# Recognition of a DUF317 Domain by a Single-Domain Antibody: A Case Study in Successive Substitution

The target was a DUF317 domain-containing protein from *Kitasatospora*, a member of a family named for its unknown function. The binder was a nanobody of 116 residues, which meets its target mainly through three loops, CDR1, CDR2 and CDR3. Structures and outcomes alike were computed by a structure prediction model, and no experiment has confirmed any of them.

Target sequence: MPQAKMDVFPEPAITEGVHVTVAITAPTVPGLTPGGPISNRQWLLGPGSPYAISSFLAEHNWSWVLDPHGRLHAASPDTTVYLGYCPDDHDTDTWTIAVTGTSCDRGWSATFDRDTPVELAIDFLAAMYARPNR

Starting design: QVQLVESGGGLVQPGGRLRLSCAASGFTSEPFITQWYRQSPGTERELVAAIWKYGDFTDYGDSVKGRFTISRDNAKTTVYLEMNSLKPEDTATYYCSASADYYRYWGRGTQVTVSS

Co-folded model of the target and the binder:
Amino acid sequence: MPQAKMDVFPEPAITEGVHVTVAITAPTVPGLTPGGPISNRQWLLGPGSPYAISSFLAEHNWSWVLDPHGRLHAASPDTTVYLGYCPDDHDTDTWTIAVTGTSCDRGWSATFDRDTPVELAIDFLAAMYARPNR
Amino acid sequence: QVQLVESGGGLVQPGGRLRLSCAASGFTSEPFITQWYRQSPGTERELVAAIWKYGDFTDYGDSVKGRFTISRDNAKTTVYLEMNSLKPEDTATYYCSASADYYRYWGRGTQVTVSS
Repeated sequence: MPQAKMDVFPEPAITEGVHVTVAITAPTVPGLTPGGPISNRQWLLGPGSPYAISSFLAEHNWSWVLDPHGRLHAASPDTTVYLGYCPDDHDTDTWTIAVTGTSCDRGWSATFDRDTPVELAIDFLAAMYARPNR
Repeated sequence: QVQLVESGGGLVQPGGRLRLSCAASGFTSEPFITQWYRQSPGTERELVAAIWKYGDFTDYGDSVKGRFTISRDNAKTTVYLEMNSLKPEDTATYYCSASADYYRYWGRGTQVTVSS
């Protein structure tokens, strides 16, 4: 008996890279319907170019170093936020964002795995500059 | 019980050198950041230097760049502040701070006085 349920996951682009050449410069992607499926999800399924984070770092004057193992370490100008990117094979390749606490308020951290699109890591950091009205 | 204990402060002449130590104990996990702050009477507390557990990344306040160096011992229990080319403006109480277990802890401070 065929297992129809196994047919529902999206097929990989077996023509991967062959001529999804538009991935290079995606135009504005219209048409995300509220509450609907996430269309054009091809970009969600890969890291892109992780070191593109450097444009965010430069724009906001973050300090950064690249260690001998290719790990990126960065800190906001006031040293309250850390960003790390660790491409080591023996560690899960991850993004780490850590926010320092105070003597009274607990800090926190978030991690994303290796295949998280760099654009989402950038957007996560950029949201910190969009101060909520609390 | 978490403790941070600073040591190595004292009186030194301008152009002199000191090394401060911050001994950490009681942490259940390595601090993800350890910092030195300083404060003179009548001023706000000022960041001097920071070291992150992630690859020993460091950063410095503008007034101390090139003169001060923050480092950590191999056992990761002590953080140092190497202070060179000291100036009267560096006179302050120096505080160690560390963030771990999602809390920020402070030491009691050590006095540094730069005077002829």

Residues are numbered sequentially along each chain, not by an antibody scheme. The starting design could not be placed on the target with any confidence, so no residue of it could be assigned a dependable contact. It was the first incumbent. Each later design was made from the incumbent of the moment and replaced it only if predicted to bind better.

## 1. F57G

The first substitution replaced the phenylalanine at position 57, in CDR2 of the binder, with glycine. So, the F57G design versus the incumbent: the variant was predicted to bind more weakly, and F57 was retained. Neither design gave a reliable placement, so the contacts cannot explain the result. What is certain is the chemical change: a large aromatic side chain was removed and nothing was left to fill its space. That loss may have mattered.

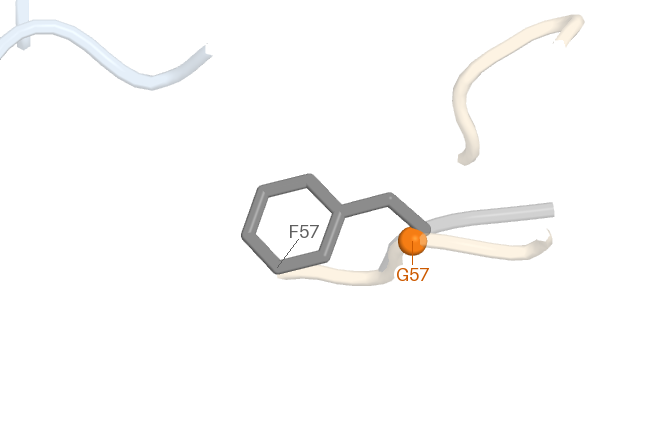
Close-up of F57G, with the old side chain in gray and the new residue in orange; the old binder is laid onto the new pose, and no target residue (these would be blue) is close enough to be drawn. In every panel, a dashed line is a polar contact in that particular model; the discussion ignores those that don't recur across predictions.

## 2. I33F

The next substitution, in CDR1, exchanged isoleucine 33 for the larger, aromatic phenylalanine. The I33F design was built from the starting sequence, still the incumbent. Toward the target, it was predicted to be the weaker binder, and I33 stayed. Again no trustworthy contacts were available before or after the change. The added bulk may have been unwelcome, but the model gave no interface against which to check that idea.

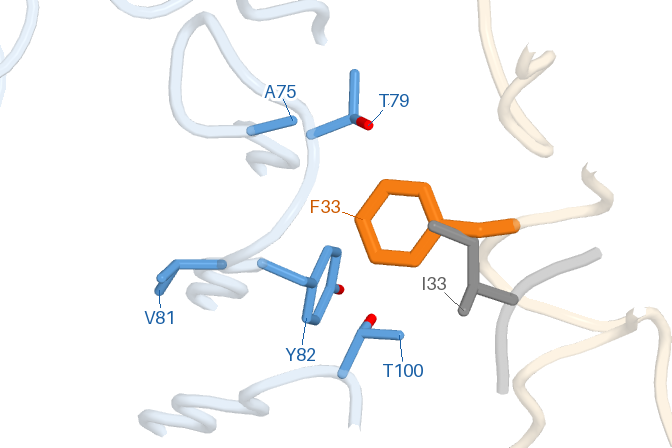
Close-up of I33F, with target residues A75, T79, V81, Y82 and T100.

## 3. Y102E

Here tyrosine 102, in CDR3, became glutamate, so that a neutral aromatic residue gave way to a negatively charged one. Next to the incumbent, the Y102E design was predicted to bind the target better, and it became the new incumbent. Y102 had no dependable contact, whereas E102 was placed at the edge of the target's R106 and G107, touching both lightly. The likely benefit was charge: a glutamate suits the neighborhood of a positively charged arginine.

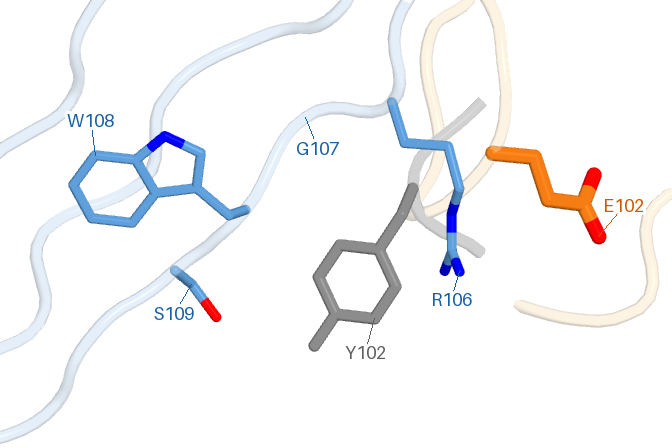
Close-up of Y102E, with target residues R106, G107, W108 and S109.

## 4. D101G/E102K

Two neighboring CDR3 residues were changed together: aspartate 101 to glycine, and glutamate 102 to lysine. Computationally, the binder carrying D101G/E102K bound far less favorably than the incumbent, which was kept. In the incumbent, the backbone of D101 formed a hydrogen bond with the target's R106, and E102 lay lightly against R106 and G107. The new design had no reliable placement, so both contacts were lost from view. Lysine would bring positive charge toward an arginine, a probable source of repulsion, but the paired changes do not show how much each contributed.

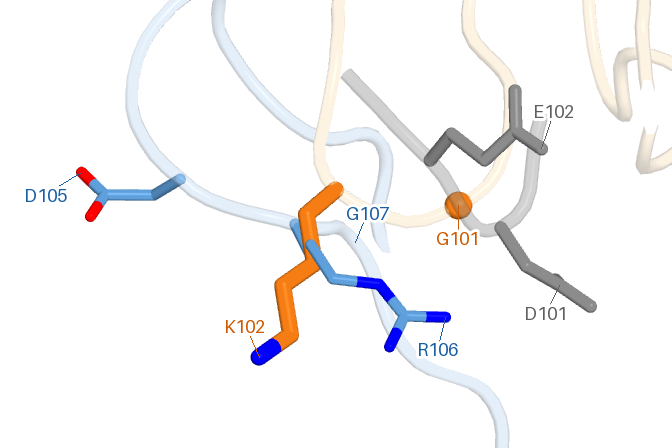
Close-up of D101G/E102K, laid onto the earlier design's pose, with target residues D105, R106 and G107.

## 5. Y54P/S99Y

This design joined a CDR2 substitution, tyrosine 54 to proline, with a CDR3 substitution, serine 99 to tyrosine. As a result of Y54P/S99Y, predicted affinity decreased sharply, and the incumbent remained in place. Y54 had rested against Y82, T96 and A98 of the target, while S99 made only slight contact with G101. Neither replacement could be placed with confidence. Proline lacks the aromatic ring that Y54 had offered to this surface, which may have contributed, but the pair leaves the separate effects unresolved.

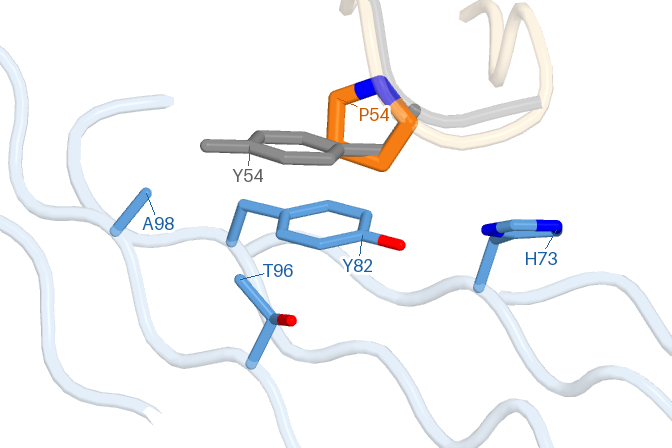
Close-up of Y54P, laid onto the earlier design's pose, with target residues H73, Y82, T96 and A98.

## 6. F57Y

Position 57 in CDR2 was revisited with a change from phenylalanine to tyrosine, which adds a single hydroxyl group to the ring. A note on F57Y: it greatly weakened predicted affinity for the target, and F57 was kept. In the incumbent, F57 was in contact with W64, V65, H73, A74, A75 and Y82 of the target, a largely nonpolar and aromatic patch. With tyrosine, a dependable interface was no longer predicted. The added polarity was probably a poor match for those surroundings.

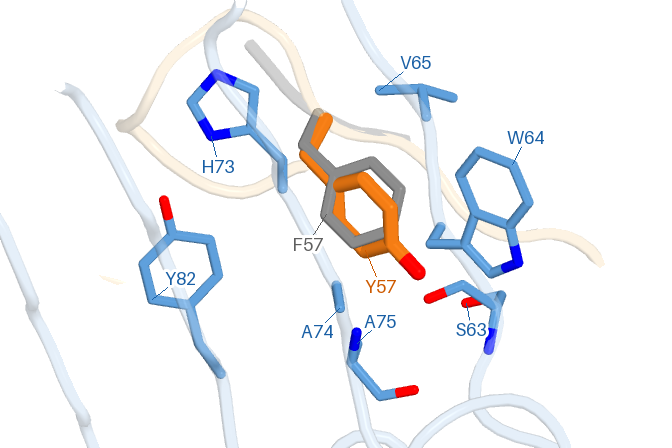
Close-up of F57Y, laid onto the earlier design's pose, with target residues S63, W64, V65, H73, A74, A75 and Y82.

## 7. E102Q

The glutamate at position 102 of CDR3 was next replaced by glutamine, which is similar in size but carries no charge. So, the E102Q design versus the incumbent: the variant was predicted to bind much more weakly, and E102 was retained. The glutamate had only light contact with the target's R106 and G107, and the glutamine had no reliable placement at all. Because size hardly changed, the loss of negative charge near R106 is the most economical explanation.

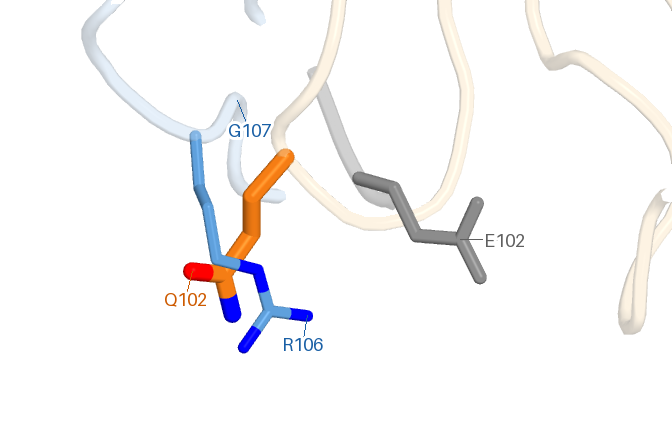
Close-up of E102Q, laid onto the earlier design's pose, with target residues R106 and G107.

## 8. W52H/F57W

Two CDR2 residues were altered at once: tryptophan 52 to histidine, and phenylalanine 57 to tryptophan. The W52H/F57W design was built from the incumbent. Toward the target, it was predicted to be by far the weaker binder, and neither change was carried forward. W52 had covered A75, T79, V81, Y82 and T100 of the target, and F57 had occupied the patch formed by W64, V65, H73, A74, A75 and Y82. Both sets of contacts lost their confident prediction. Histidine is smaller and more polar than tryptophan, whereas tryptophan is bulkier than phenylalanine; either mismatch could have been responsible.

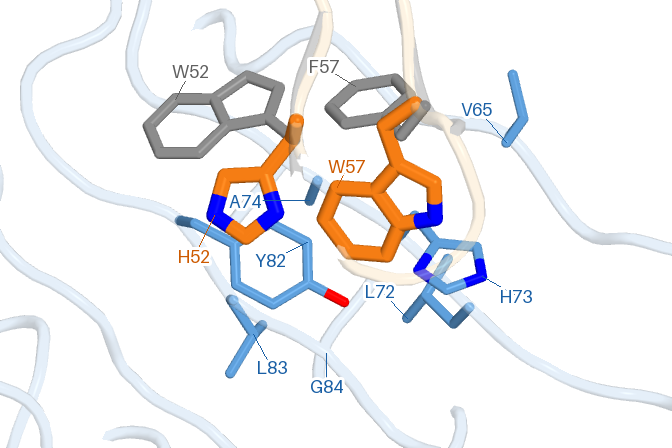
Close-up of W52H/F57W, laid onto the earlier design's pose, with target residues V65, L72, H73, A74, Y82, L83 and G84.

## 9. F57L/S99Y

This design combined leucine in place of F57 in CDR2 with tyrosine in place of S99 in CDR3. Next to the incumbent, the F57L/S99Y design was predicted to bind the target better, and both substitutions were carried forward. L57 kept W64, V65, H73, A74 and A75 as neighbors and exchanged Y82 for S63. Y99 made far more of its position than S99 had, lying against T100 and G101 while its side chain formed a hydrogen bond to the backbone of G107.

Other binder residues shifted too. F32 reached Y82, Y54 moved from T96 to H73, and W106 formed a hydrogen bond with S103, while I33 lost T100 and W52 lost V81. The larger, more versatile side chain at 99 plausibly helped, although the two substitutions were not separated.

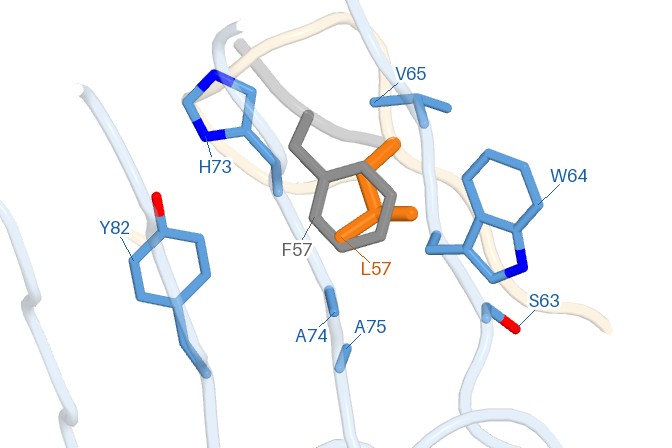
Close-up of F57L, with target residues S63, W64, V65, H73, A74, A75 and Y82.

## 10. L57M/T58N

Two adjacent CDR2 residues were replaced: leucine 57 by methionine and threonine 58 by asparagine. Computationally, the binder carrying L57M/T58N bound far less favorably than the incumbent, and L57 and T58 were kept. L57 had been nestled among S63, W64, V65, H73, A74 and A75 of the target, with T58 grazing S63. Neither new residue had a dependable placement. Methionine is also nonpolar, so polarity at position 57 does not explain the loss, and the contacts do not reveal which substitution caused it.

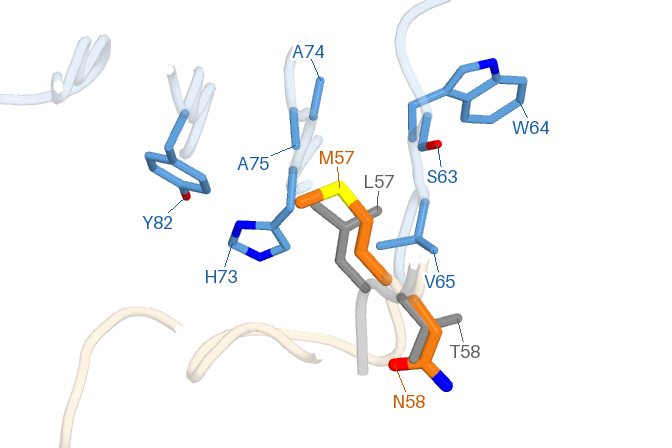
Close-up of L57M/T58N, laid onto the earlier design's pose, with target residues S63, W64, V65, H73, A74, A75 and Y82.

## 11. G55T/R104W

Glycine 55 in CDR2 was changed to threonine, and arginine 104 in CDR3 to tryptophan. As a result of G55T/R104W, predicted affinity fell by a wide margin, and the incumbent was unchanged. G55 had made slight contact with V65 and H73. R104 had been much more engaged, with hydrogen bonds to T100 and to the backbone of G101, and further contact with T102. Tryptophan cannot reproduce the charge or the full hydrogen-bonding capacity of arginine, a likely handicap here, though G55T may also have contributed.

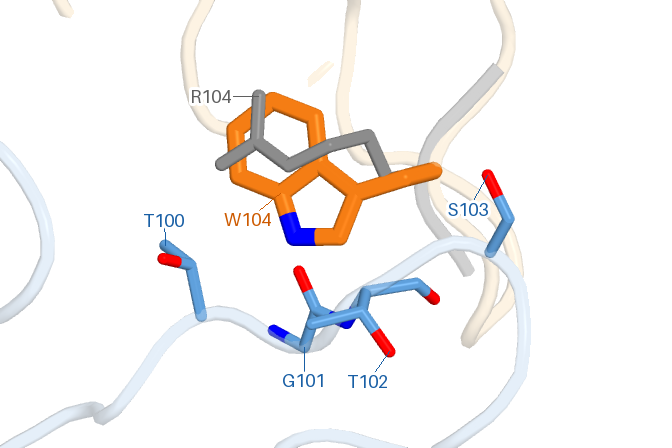
Close-up of R104W, laid onto the earlier design's pose, with target residues T100, G101, T102 and S103.

## 12. Y99S

Tyrosine 99 in CDR3 was returned to serine, this time with L57 present. A note on Y99S: it greatly weakened predicted affinity for the target, and Y99 was retained. The tyrosine had lain against T100 and G101 and formed a side-chain hydrogen bond to the backbone of G107; the serine had no reliable placement. Serine can still form hydrogen bonds, but it is much smaller and has no ring, which probably left this part of the target poorly covered.

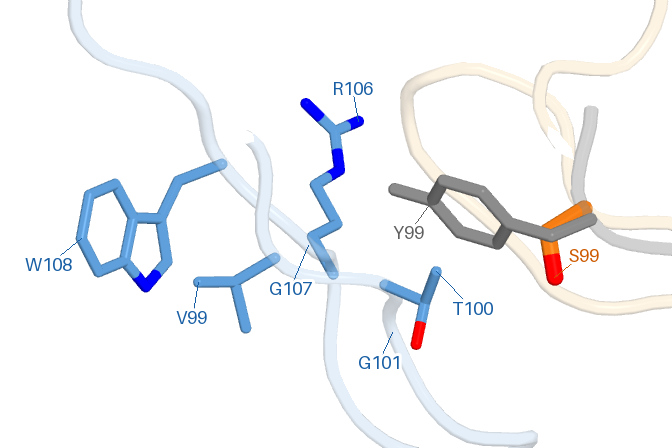
Close-up of Y99S, with target residues V99, T100, G101, R106, G107 and W108.

## 13. Q35A/Y54F

Glutamine 35 in CDR1 became alanine, and tyrosine 54 in CDR2 became phenylalanine. So, the Q35A/Y54F design versus the incumbent: the variant was predicted to bind much more weakly, and neither substitution was adopted. Q35 had formed a hydrogen bond with the target's T79, and Y54 had rested against H73 and Y82. Confidence in both placements disappeared. Alanine's side chain cannot form the hydrogen bond that glutamine's can, a plausible cause, but this design alone could not separate that loss from the change at 54.

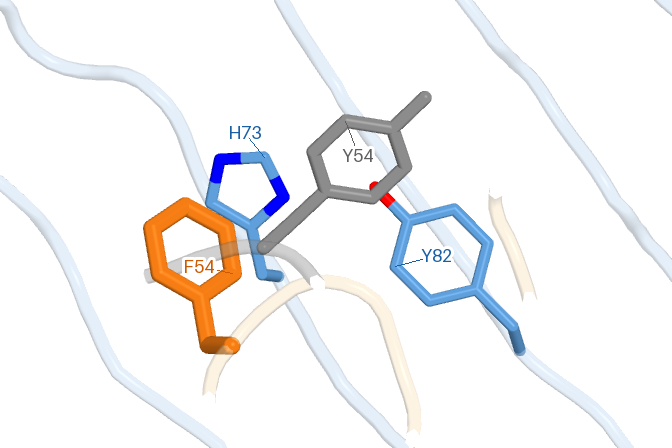
Close-up of Y54F, from the design that also carried Q35A, with target residues H73 and Y82.

## 14. Y54F

The change from tyrosine to phenylalanine at position 54 of CDR2 was then made alone, with Q35 intact. The Y54F design was built from the incumbent. Toward the target, it was predicted to be the stronger binder, and F54 was carried forward. Both aromatic residues lay against the same two target residues, H73 and Y82, so the contacts themselves do not account for the gain. Removing a polar hydroxyl from a ring used for packing may have helped. The result also implies that the loss seen with Q35A/Y54F depended on Q35A.

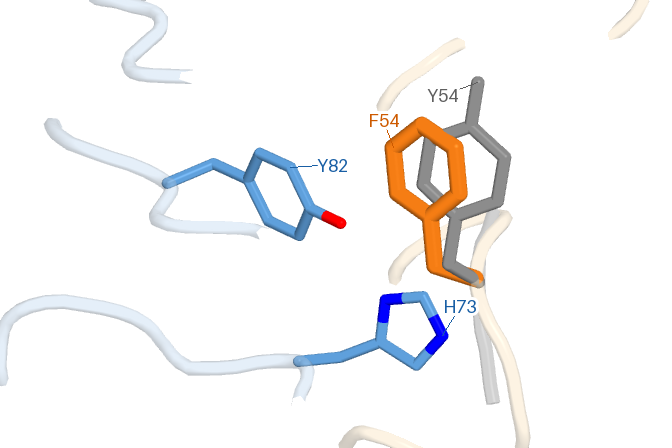
Close-up of Y54F as a single substitution, with target residues H73 and Y82.

## 15. F32L/I33V

Two neighboring CDR1 residues were trimmed: phenylalanine 32 to leucine, and isoleucine 33 to valine. Next to the incumbent, the F32L/I33V design was predicted to bind the target better, and both substitutions were carried forward. Their own contacts shrank. F32 had met Y82, A98 and T100, whereas L32 kept only Y82; I33 had met T79, whereas V33 made slight contact with T100. Elsewhere, the side chain of Q35 gained a hydrogen bond to the backbone of T79, and R104 gained one to T100. Smaller side chains may have allowed this better arrangement, but the share due to each is unknown.

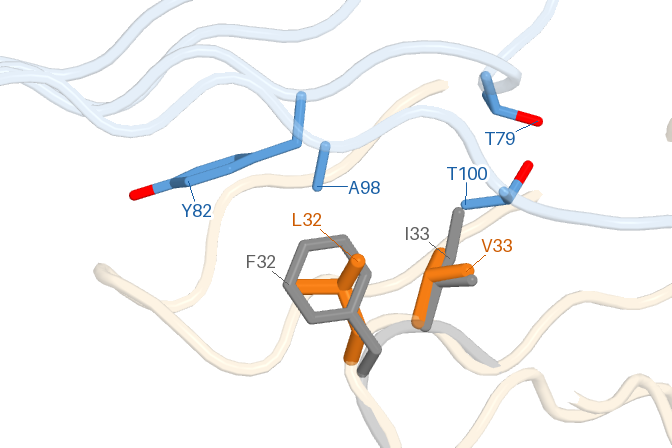
Close-up of F32L/I33V, with target residues T79, Y82, A98 and T100.

## 16. Y99W

Position 99 in CDR3 was tested once more, with tryptophan in place of tyrosine. Computationally, the binder carrying Y99W bound far less favorably than the incumbent, and Y99 was kept. The tryptophan still lay against T100, G101 and G107, so contact with the surface was preserved. What disappeared was the side-chain hydrogen bond to the backbone of G107, along with the one between the binder's W106 and the target's S103. Aromatic bulk alone was apparently not enough at this position.

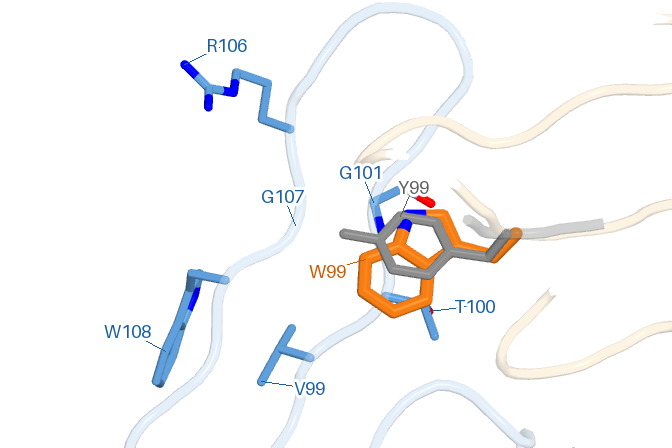
Close-up of Y99W, with target residues V99, T100, G101, R106, G107 and W108.

## 17. T34V

Threonine 34 in CDR1 was changed to valine, a residue of similar size without the hydroxyl group. As a result of T34V, predicted affinity held at about the same level, and the incumbent kept its threonine. Neither residue had a lasting contact with the target. That absence fits the outcome: a modest change in polarity away from the interface would be expected to matter little.

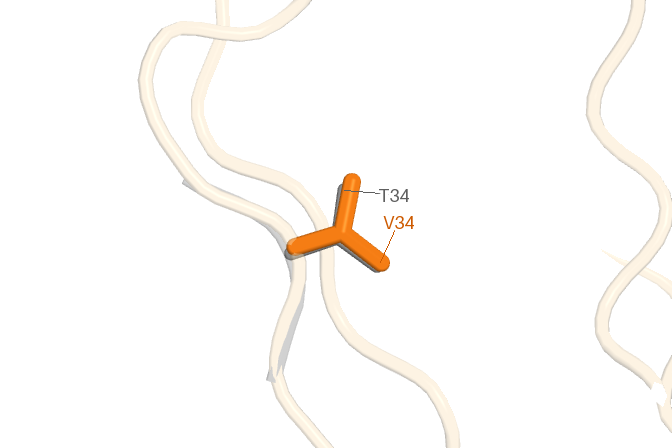
Close-up of T34V; no target residue is close enough to be drawn.

## The final design

The best design overall was the one reached with F32L/I33V. Relative to the start it carried F32L, I33V, Y54F, F57L, S99Y and Y102E, and it was predicted to bind far better, with a confidently modelled interface.

Final design: QVQLVESGGGLVQPGGRLRLSCAASGFTSEPLVTQWYRQSPGTERELVAAIWKFGDLTDYGDSVKGRFTISRDNAKTTVYLEMNSLKPEDTATYYCSAYADEYRYWGRGTQVTVSS

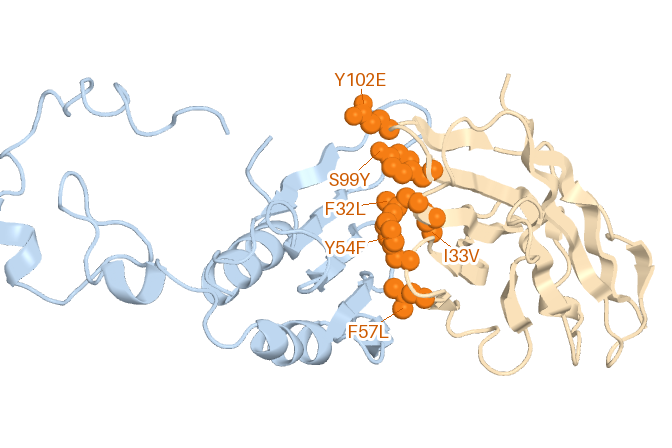
The whole final complex, with the target in pale blue, the binder in pale orange, and the side chains that differ from the start shown as orange spheres.

## What this target wants from a binder

The predictions favor a nonpolar CDR2 surface against the target patch around W64, V65, H73, A74, A75 and Y82. Leucine at 57 served best there, and phenylalanine was workable. Glycine and tyrosine were predicted to be worse, while tryptophan and methionine appeared only in weaker paired designs. Nearby, phenylalanine at 54 was favored over tyrosine, and W52 provided broad contact with A75, T79, Y82 and T100; its replacement by histidine was tested only alongside F57W.

In CDR3, position 99 calls for tyrosine, which combines an aromatic ring with a hydrogen bond to the backbone of G107. Serine and tryptophan were both predicted to be much weaker. Position 102 calls for a negative charge: in the final model, E102 formed a salt bridge with the target's R106. Neutral glutamine is best avoided, and lysine is a poor prospect, although it was tried only with D101G. R104 is worth keeping for its hydrogen bonds to T100 and the backbone of G101, with the caution that its replacement was never isolated.

In CDR1, Q35 deserves protection for its hydrogen bonds to T79. Leucine at 32 and valine at 33 were favored as a pair, and phenylalanine at 33 was not, while position 34 appeared tolerant of the one change tried. The broader lesson is to match each side chain to its surroundings: nonpolar groups for the CDR2 patch, negative charge for R106, and hydrogen-bonding groups where T79, T100, G101 and G107 can be reached.